# A minibinder for the ribonuclease P protein

The target was the ribonuclease P protein component from a Bacillota bacterium: MKVGRLTKNREFRQVYKQGQAYVGRYVVLYVLPRQSSKVTRTGFTVGKKVGGAVQRNRVRRRLKEAYGLLKPRIRAGYDLVFVARPRALTVRFQVLREEVRFLCTRAKLLIIKEGPISG

The starting design was a 72-residue minibinder: QEEEISEEVREVIRMFDDIIDRDLDDVSEEEFRDLGRALRRGLRRGFRPLRKLGKNLYALMLAFLDVDDDDQ

Folding the sequences together gives this model.
Amino acid sequence: MKVGRLTKNREFRQVYKQGQAYVGRYVVLYVLPRQSSKVTRTGFTVGKKVGGAVQRNRVRRRLKEAYGLLKPRIRAGYDLVFVARPRALTVRFQVLREEVRFLCTRAKLLIIKEGPISG
Amino acid sequence: QEEEISEEVREVIRMFDDIIDRDLDDVSEEEFRDLGRALRRGLRRGFRPLRKLGKNLYALMLAFLDVDDDDQ
């Protein structure tokens, strides 16, 4: 059930080293194309500067939720790591969600689909 | 001469590897900044392959050191 998750330290290390970083006010996104895969995998990192374990788990959960809303529109074939900045602890969820979307847009990760035809 | 440049680039890459192989919460500010200085030295000498590592290090520092964006 963990298809699409990075779980090994080596996987995170490769993304930090070789990926392209996109910096937001609350979140950093690293993007690494994966040549051998038709799925996109994600990891979520929250360091100790954010706070204690409860605070870090809350921020991690909120990042997962924000990404989950976009996941159906994310191109396959990438390893992504979202890293929370400490200021993410106090930000409203909708602001965090908008930033995750913004970073994915800058990284050209979204499958371009026209919205509902205006009318 | 290309071999010397390659070895200098490899050395900075090894420093980067040493940092990211650890728990990043355990890496000190001094260690992050030491790598930053090595990257800047290499970039001043024209080692263009270090450009991505520099950007990637800066992004880690924002997340793990809580540095201000005006430090870039």

On the target, the site ran from a helix bearing Arg13, Tyr16 and Lys17, across a largely hydrophobic sheet with Val28, Tyr30 and Val83, to a basic rim of Lys48, Arg85 and Arg87. The binder met it with its first and third helices and nearby loops.

Every structure and outcome here was computed, and none was measured. Each mutant was made from the parent, the best design at that point.

## Around the target's sheet

With Leu24→Val, Lys55→Phe and Phe64→Gly, the modelled complex seemed far more loosely bound. No reliable pose emerged. In the parent, Leu24 had rested on target Tyr16, and Phe64 had covered target Thr45, Gly47 and Val83. Glycine probably left that patch bare, though any of the changes could have contributed.

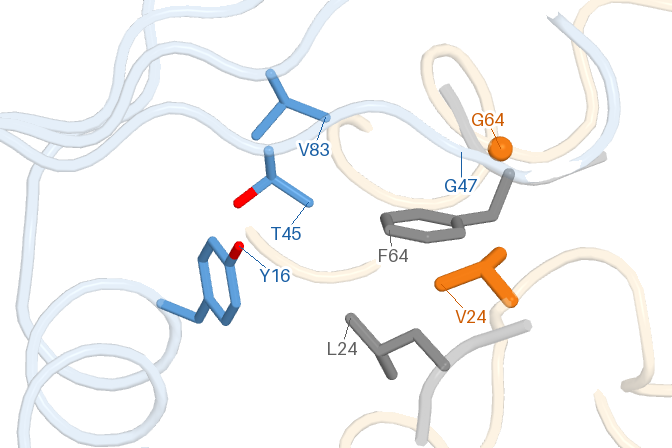
Phe64→Gly and Leu24→Val are shown with target Tyr16, Thr45, Gly47 and Val83, old side chains in gray, new in orange and target residues in blue. Dashes in these pictures mark polar contacts in a single prediction; the text follows the consensus of the predictions, so the two can differ.

Let's talk about Asp17→Glu, Phe64→Ser and Asp69→Thr. They badly hurt predicted binding, leaving the binder's placement uncertain. The aspartates had formed salt bridges with target Lys17 and Arg85. Threonine carried no charge, and serine was presumably a poor substitute for a large hydrophobic ring.

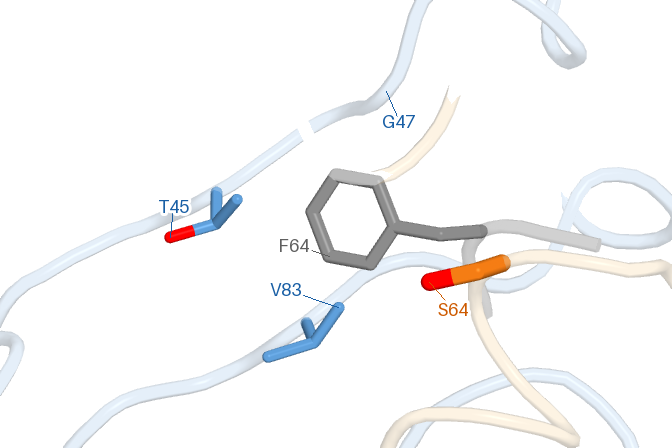
Phe64→Ser is shown with target Thr45, Gly47 and Val83.

The predicted interaction of the Asp25→His, Leu60→His and Leu62→Gln mutant lost much of the parent's strength. Binder position 25 gave up its hydrogen bond to the target's Lys48 backbone. His60 made an extra hydrogen bond to target Tyr30 but stopped packing against it, suggesting that polar contacts did not repay the loss of the leucines.

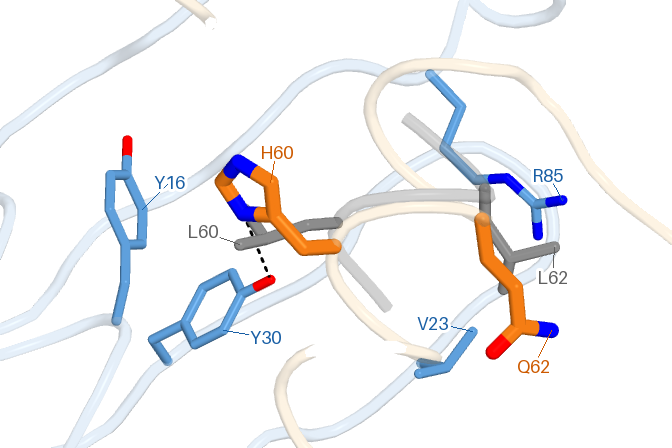
Leu60→His and Leu62→Gln are shown with target Tyr16, Val23, Tyr30 and Arg85.

Relative to the parent, Phe16→Thr, Asp17→Asn and Phe64→Asp made a far poorer predicted binder. It could not be placed with confidence. The first two positions had leaned on target Lys17, while aspartate at 64 would have brought a charge near target Val83, probably an expensive place to shed water.

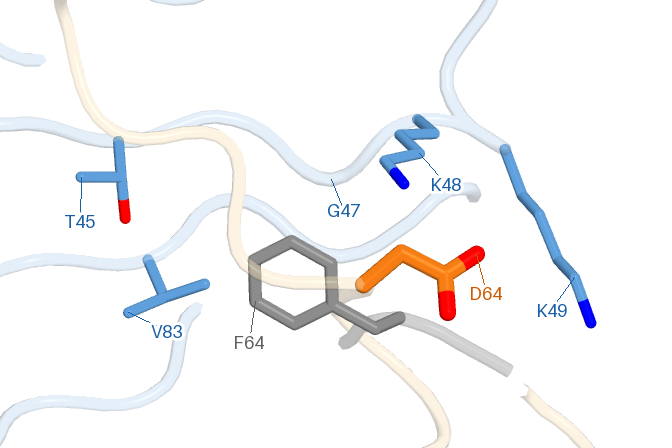
Phe64→Asp is shown with target Thr45, Gly47, Lys48, Lys49 and Val83.

## The target's Lys17 helix and neighbouring strands

Computed binding strength for the Glu11→Arg, Ile13→Thr and Lys52→Arg mutant seemed higher than for the parent. Like the lysine, Arg52 hydrogen-bonded to the target's Gln18 backbone, while binder positions 11 and 13 had little or no contact. The contacts did not explain the gain. All three changes were carried forward.

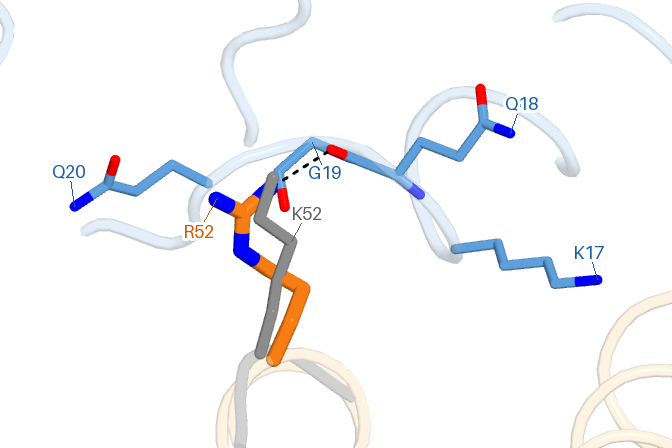
Lys52→Arg is shown with target Lys17 through Gln20.

Next came Asp17→Trp, Lys55→Arg and Asp69→Pro, and predicted affinity fell steeply. Trp17 still lay against target Lys17 but could form no salt bridge, and Pro69 lost those to target Arg85 and Arg87. Shedding two acids against so basic a surface may have been costly in this parent.

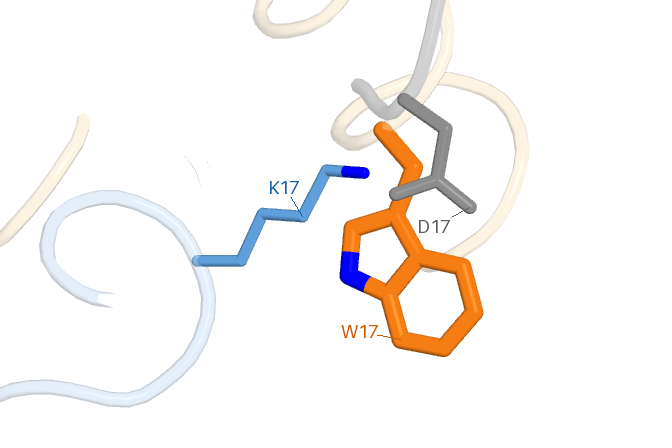
Asp17→Trp is shown with target Lys17.

With Arg52→Asp, Leu60→Gln and Leu62→Phe, the complex was predicted to be much looser. There was no trustworthy structure to inspect. Aspartate could not have donated arginine's hydrogen bond to the target backbone, and glutamine probably suited target Tyr16 and Tyr30 less well than leucine had.

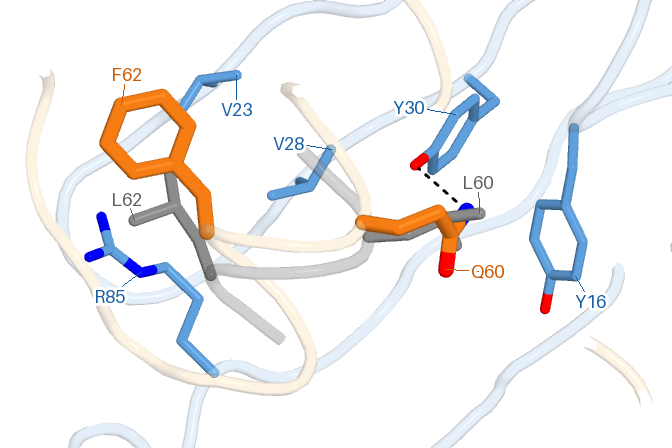
Leu62→Phe and Leu60→Gln are shown with target Tyr16, Val23, Val28, Tyr30 and Arg85.

Now take Ile20→Tyr, Lys55→Met and Ala63→Leu. They greatly weakened modelled binding. Leu63 reached beyond target Val83 to Val28, Gly47 and Arg85, yet binder Asp21 lost its salt bridge to target Arg13, and Asp25 its hydrogen bond to target Lys48. The added bulk may have pushed neighbouring contacts apart.

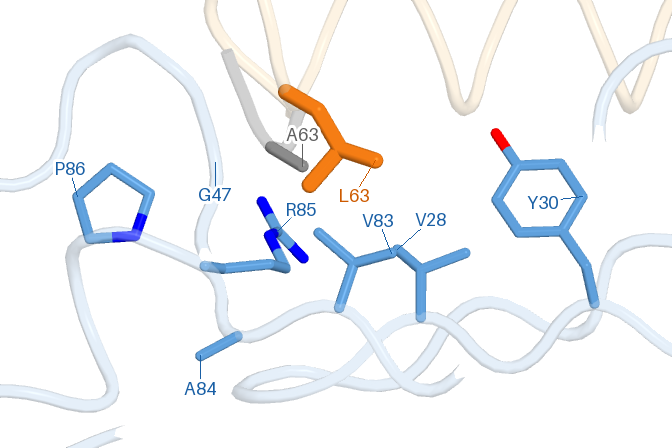
Ala63→Leu is shown with target residues including Val28, Gly47, Val83 and Arg85.

The computed interaction of the Asp17→Trp, Ile20→Val and Ala59→Gly mutant gained strength over the parent. Trp17 lay along target Lys17, whose salt bridge passed to binder Asp21, and Val20 touched target Tyr16 as well as Arg13 and Lys17. Gly59 only grazed the sheet.

Smaller side chains may have let the helices settle differently, though no single change could take the credit. This became the parent, carrying the same tryptophan that had appeared in a much poorer mutant.

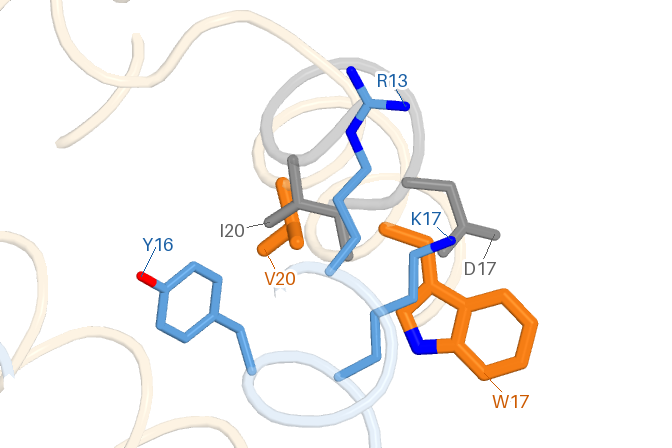
Ile20→Val and Asp17→Trp are shown with target Arg13, Tyr16 and Lys17.

Relative to that parent, Glu4→Asp, Phe64→Tyr and Asp69→Pro made a roughly equivalent predicted binder, and they were not kept. Position 4 had no lasting target contact, and Tyr64 sat against target Gly47 as phenylalanine had, so either ring seemed acceptable. Pro69 again lost the salt bridges to target Arg85 and Arg87, which suggested they were dispensable here.

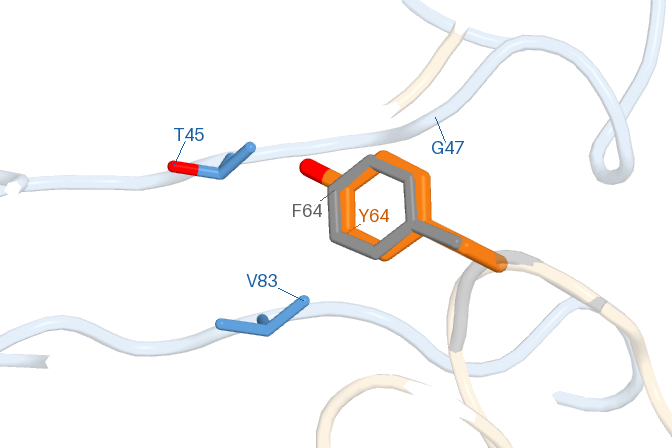
Phe64→Tyr is shown with target Thr45, Gly47 and Val83.

With Trp17→Glu, Arg52→Lys and Gly59→Ala, the modelled complex seemed far less tightly bound. Arg52 had hydrogen-bonded to the target backbone at Lys17 and Gly19, whereas lysine bonded only at Gln18. Ala59 regained its packing on target Val28 and Tyr30, so restored contacts were no guarantee of a better outcome.

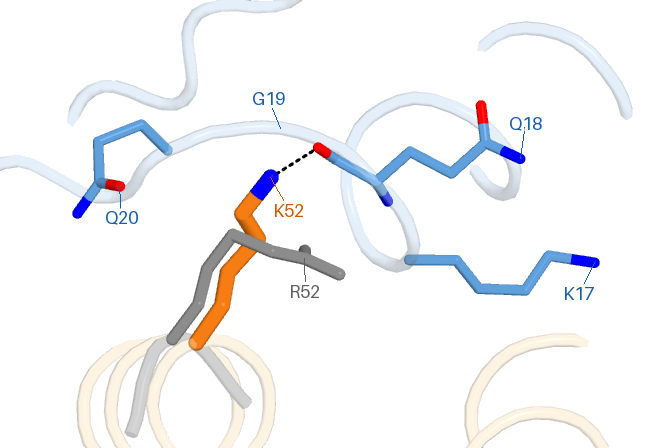
Arg52→Lys is shown with target Lys17 through Gln20.

## The target's Gly47 and Gly19 loops

Consider Leu53→Ile, Leu60→Tyr and Ala63→His. They severely hurt predicted binding, and the binder adopted a different pose. Tyr60 kept target Tyr16 but lost Tyr30, while His63 left target Val83 for Phe12, Tyr16 and Thr45. The two rings may not have fitted the original arrangement.

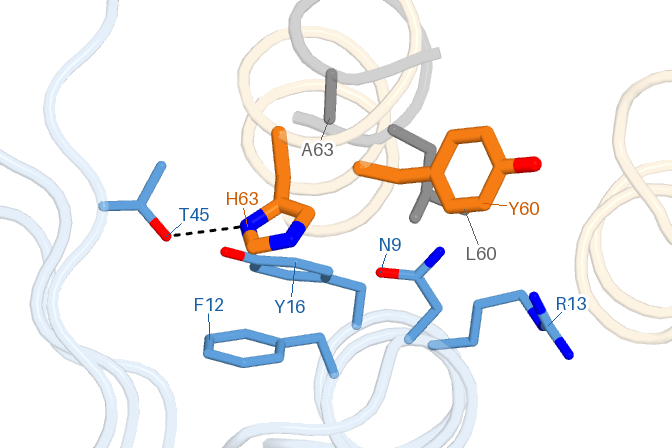
Ala63→His and Leu60→Tyr are shown with target Phe12, Tyr16 and Thr45, the old binder laid onto the new pose.

The Phe16→Ile, Asp25→Ser and Arg52→Leu mutant lost a great deal of computed strength against the parent. Its docking was uncertain. Binder Phe16 had touched target Tyr16, and Asp25 and Arg52 had both held the target's backbone. Leucine's side chain had no hydrogen bond to offer, which plausibly removed an anchor.

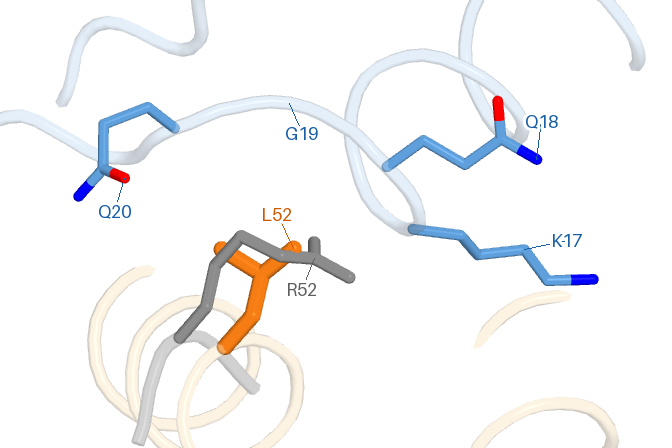
Arg52→Leu is shown with target Lys17 through Gln20.

Compared with the parent, Asp25→Tyr, Ala63→Tyr and Asp71→Arg gave a much poorer predicted binder. Tyr63 spread over target Thr45 through Gly47, perhaps crowding out binder Phe64, which lost its contact there. Tyr25 lacked the hydrogen bond to target Lys48, and the charge reversal at 71 ended a salt bridge with target Arg87.

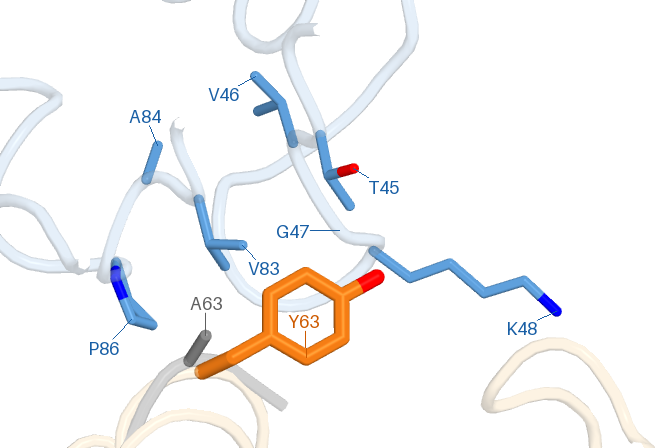
Ala63→Tyr is shown with target residues including Thr45, Val46, Gly47 and Val83.

## The target's helix end and Ala21 strand

Modelled binding strength for the Lys55→Tyr, Leu65→Phe and Asp68→Glu mutant seemed lower than for the parent. Lys55, despite the like charge of target Arg106 nearby, had hydrogen-bonded to the target's Ala21 backbone. Tyrosine offered only packing, on target Ala21 and Val23. Phe65 remained peripheral, and Glu68 let go of target Arg87. Either lost polar contact could have mattered.

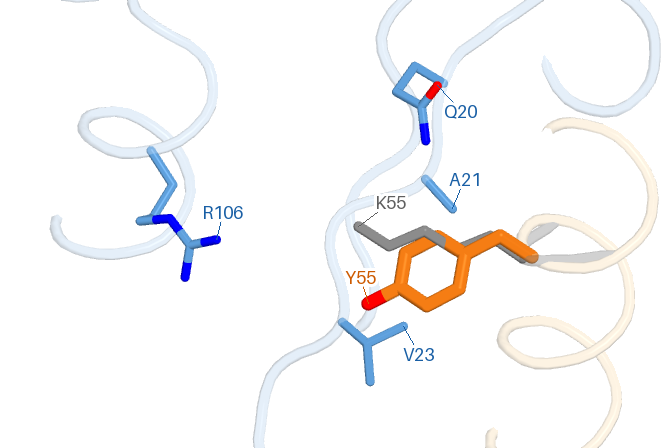
Lys55→Tyr is shown with target Gln20, Ala21, Val23 and Arg106.

The binder was then modified through Trp17→Lys, Arg52→His and Lys55→Val, and its expected affinity fell. His52 preserved the hydrogen bonds to target Lys17 and Gly19. The cost more likely came from Val55, which lost the bond to target Ala21, or from the new lysine, which scarcely met the like-charged target Lys17.

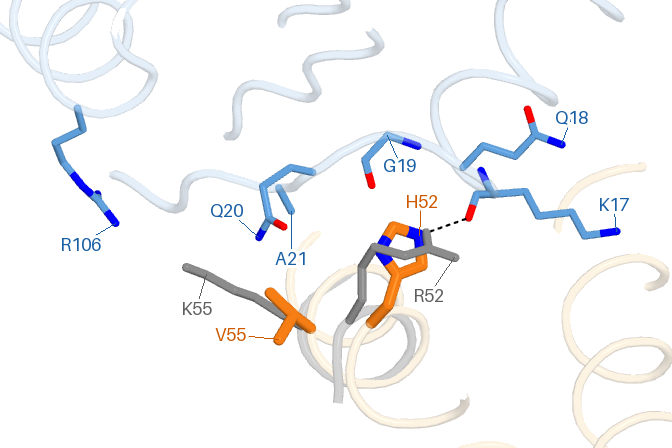
Arg52→His and Lys55→Val are shown with target Lys17 through Ala21 and Arg106.

With Asp21→Tyr, Asp25→Thr and Arg52→Gln, the computed complex seemed far more loosely bound. Tyr21 lost the salt bridge to target Lys17, Thr25 lost the hydrogen bond to target Lys48, and Gln52 held the target backbone only at Gln18. Several polar anchors had apparently weakened together.

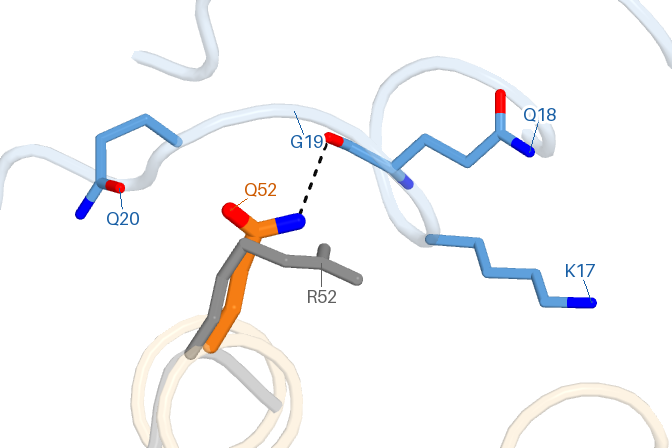
Arg52→Gln is shown with target Lys17 through Gln20.

Let's turn to Trp17→Asp, Arg52→Asn and Leu53→Ala. They hurt predicted binding. Asp17 touched target Lys17 without recovering its old salt bridge, and Ala53 lost an already faint contact. Asn52 kept only the bond to target Gly19, probably because it lacked arginine's reach.

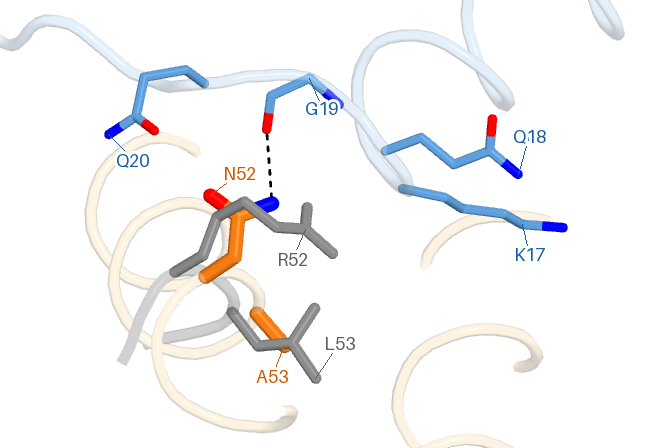
Arg52→Asn and Leu53→Ala are shown with target Lys17 through Gln20.

The modelled interaction of the Asp25→Ser, Lys55→Met and Leu62→Met mutant lost strength against the parent. Ser25 kept the hydrogen bond to target Lys48 but no longer packed against Gly47, and Met62 still rested on target Arg85. Met55 touched target Ala21 without bonding to its backbone. That missing bond, or the missing acid near target Lys48, may have been responsible.

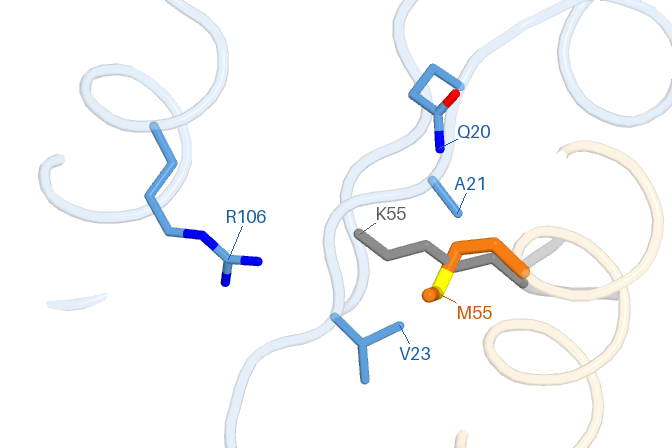
Lys55→Met is shown with target Gln20, Ala21, Val23 and Arg106.

## The whole interface

The best design overall had this sequence: QEEEISEEVRRVTRMFWDIVDRDLDDVSEEEFRDLGRALRRGLRRGFRPLRRLGKNLYGLMLAFLDVDDDDQ

It carried Glu11→Arg, Ile13→Thr, Asp17→Trp, Ile20→Val, Lys52→Arg and Ala59→Gly. Its interface was confidently modelled, and it was predicted to bind better than the start.

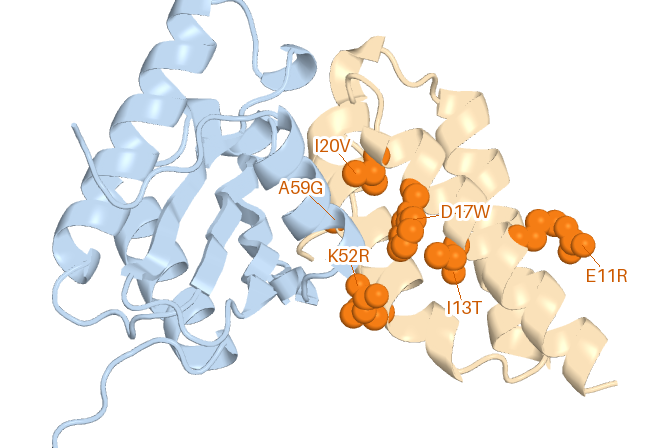
The final complex is shown with the target pale blue, the binder pale orange and side chains that differ from the start as orange spheres.

So what did this target want? Because changes always came in groups, each preference remained an inference. Over the target's sheet, the predictions favored a snug hydrophobic face on the binder: leucine at 60 and 62, small residues at 59 and 63, and phenylalanine or tyrosine at 64. Along the target's helix, they favored binder Phe16, Trp17 and Val20 together, with Asp21 pairing with target Lys17.

Around that core, they favored side chains that hydrogen-bonded to the target's backbone, namely Asp25, Arg52 and Lys55, alongside Asn56, which was never varied. An acidic tail complemented target Arg85 and Arg87, though Asp69 was replaceable in one setting. The predictions argued against bulk at 63, polar or aromatic replacements at 60, losing the ring at 64, and giving up those backbone hydrogen bonds for packing alone.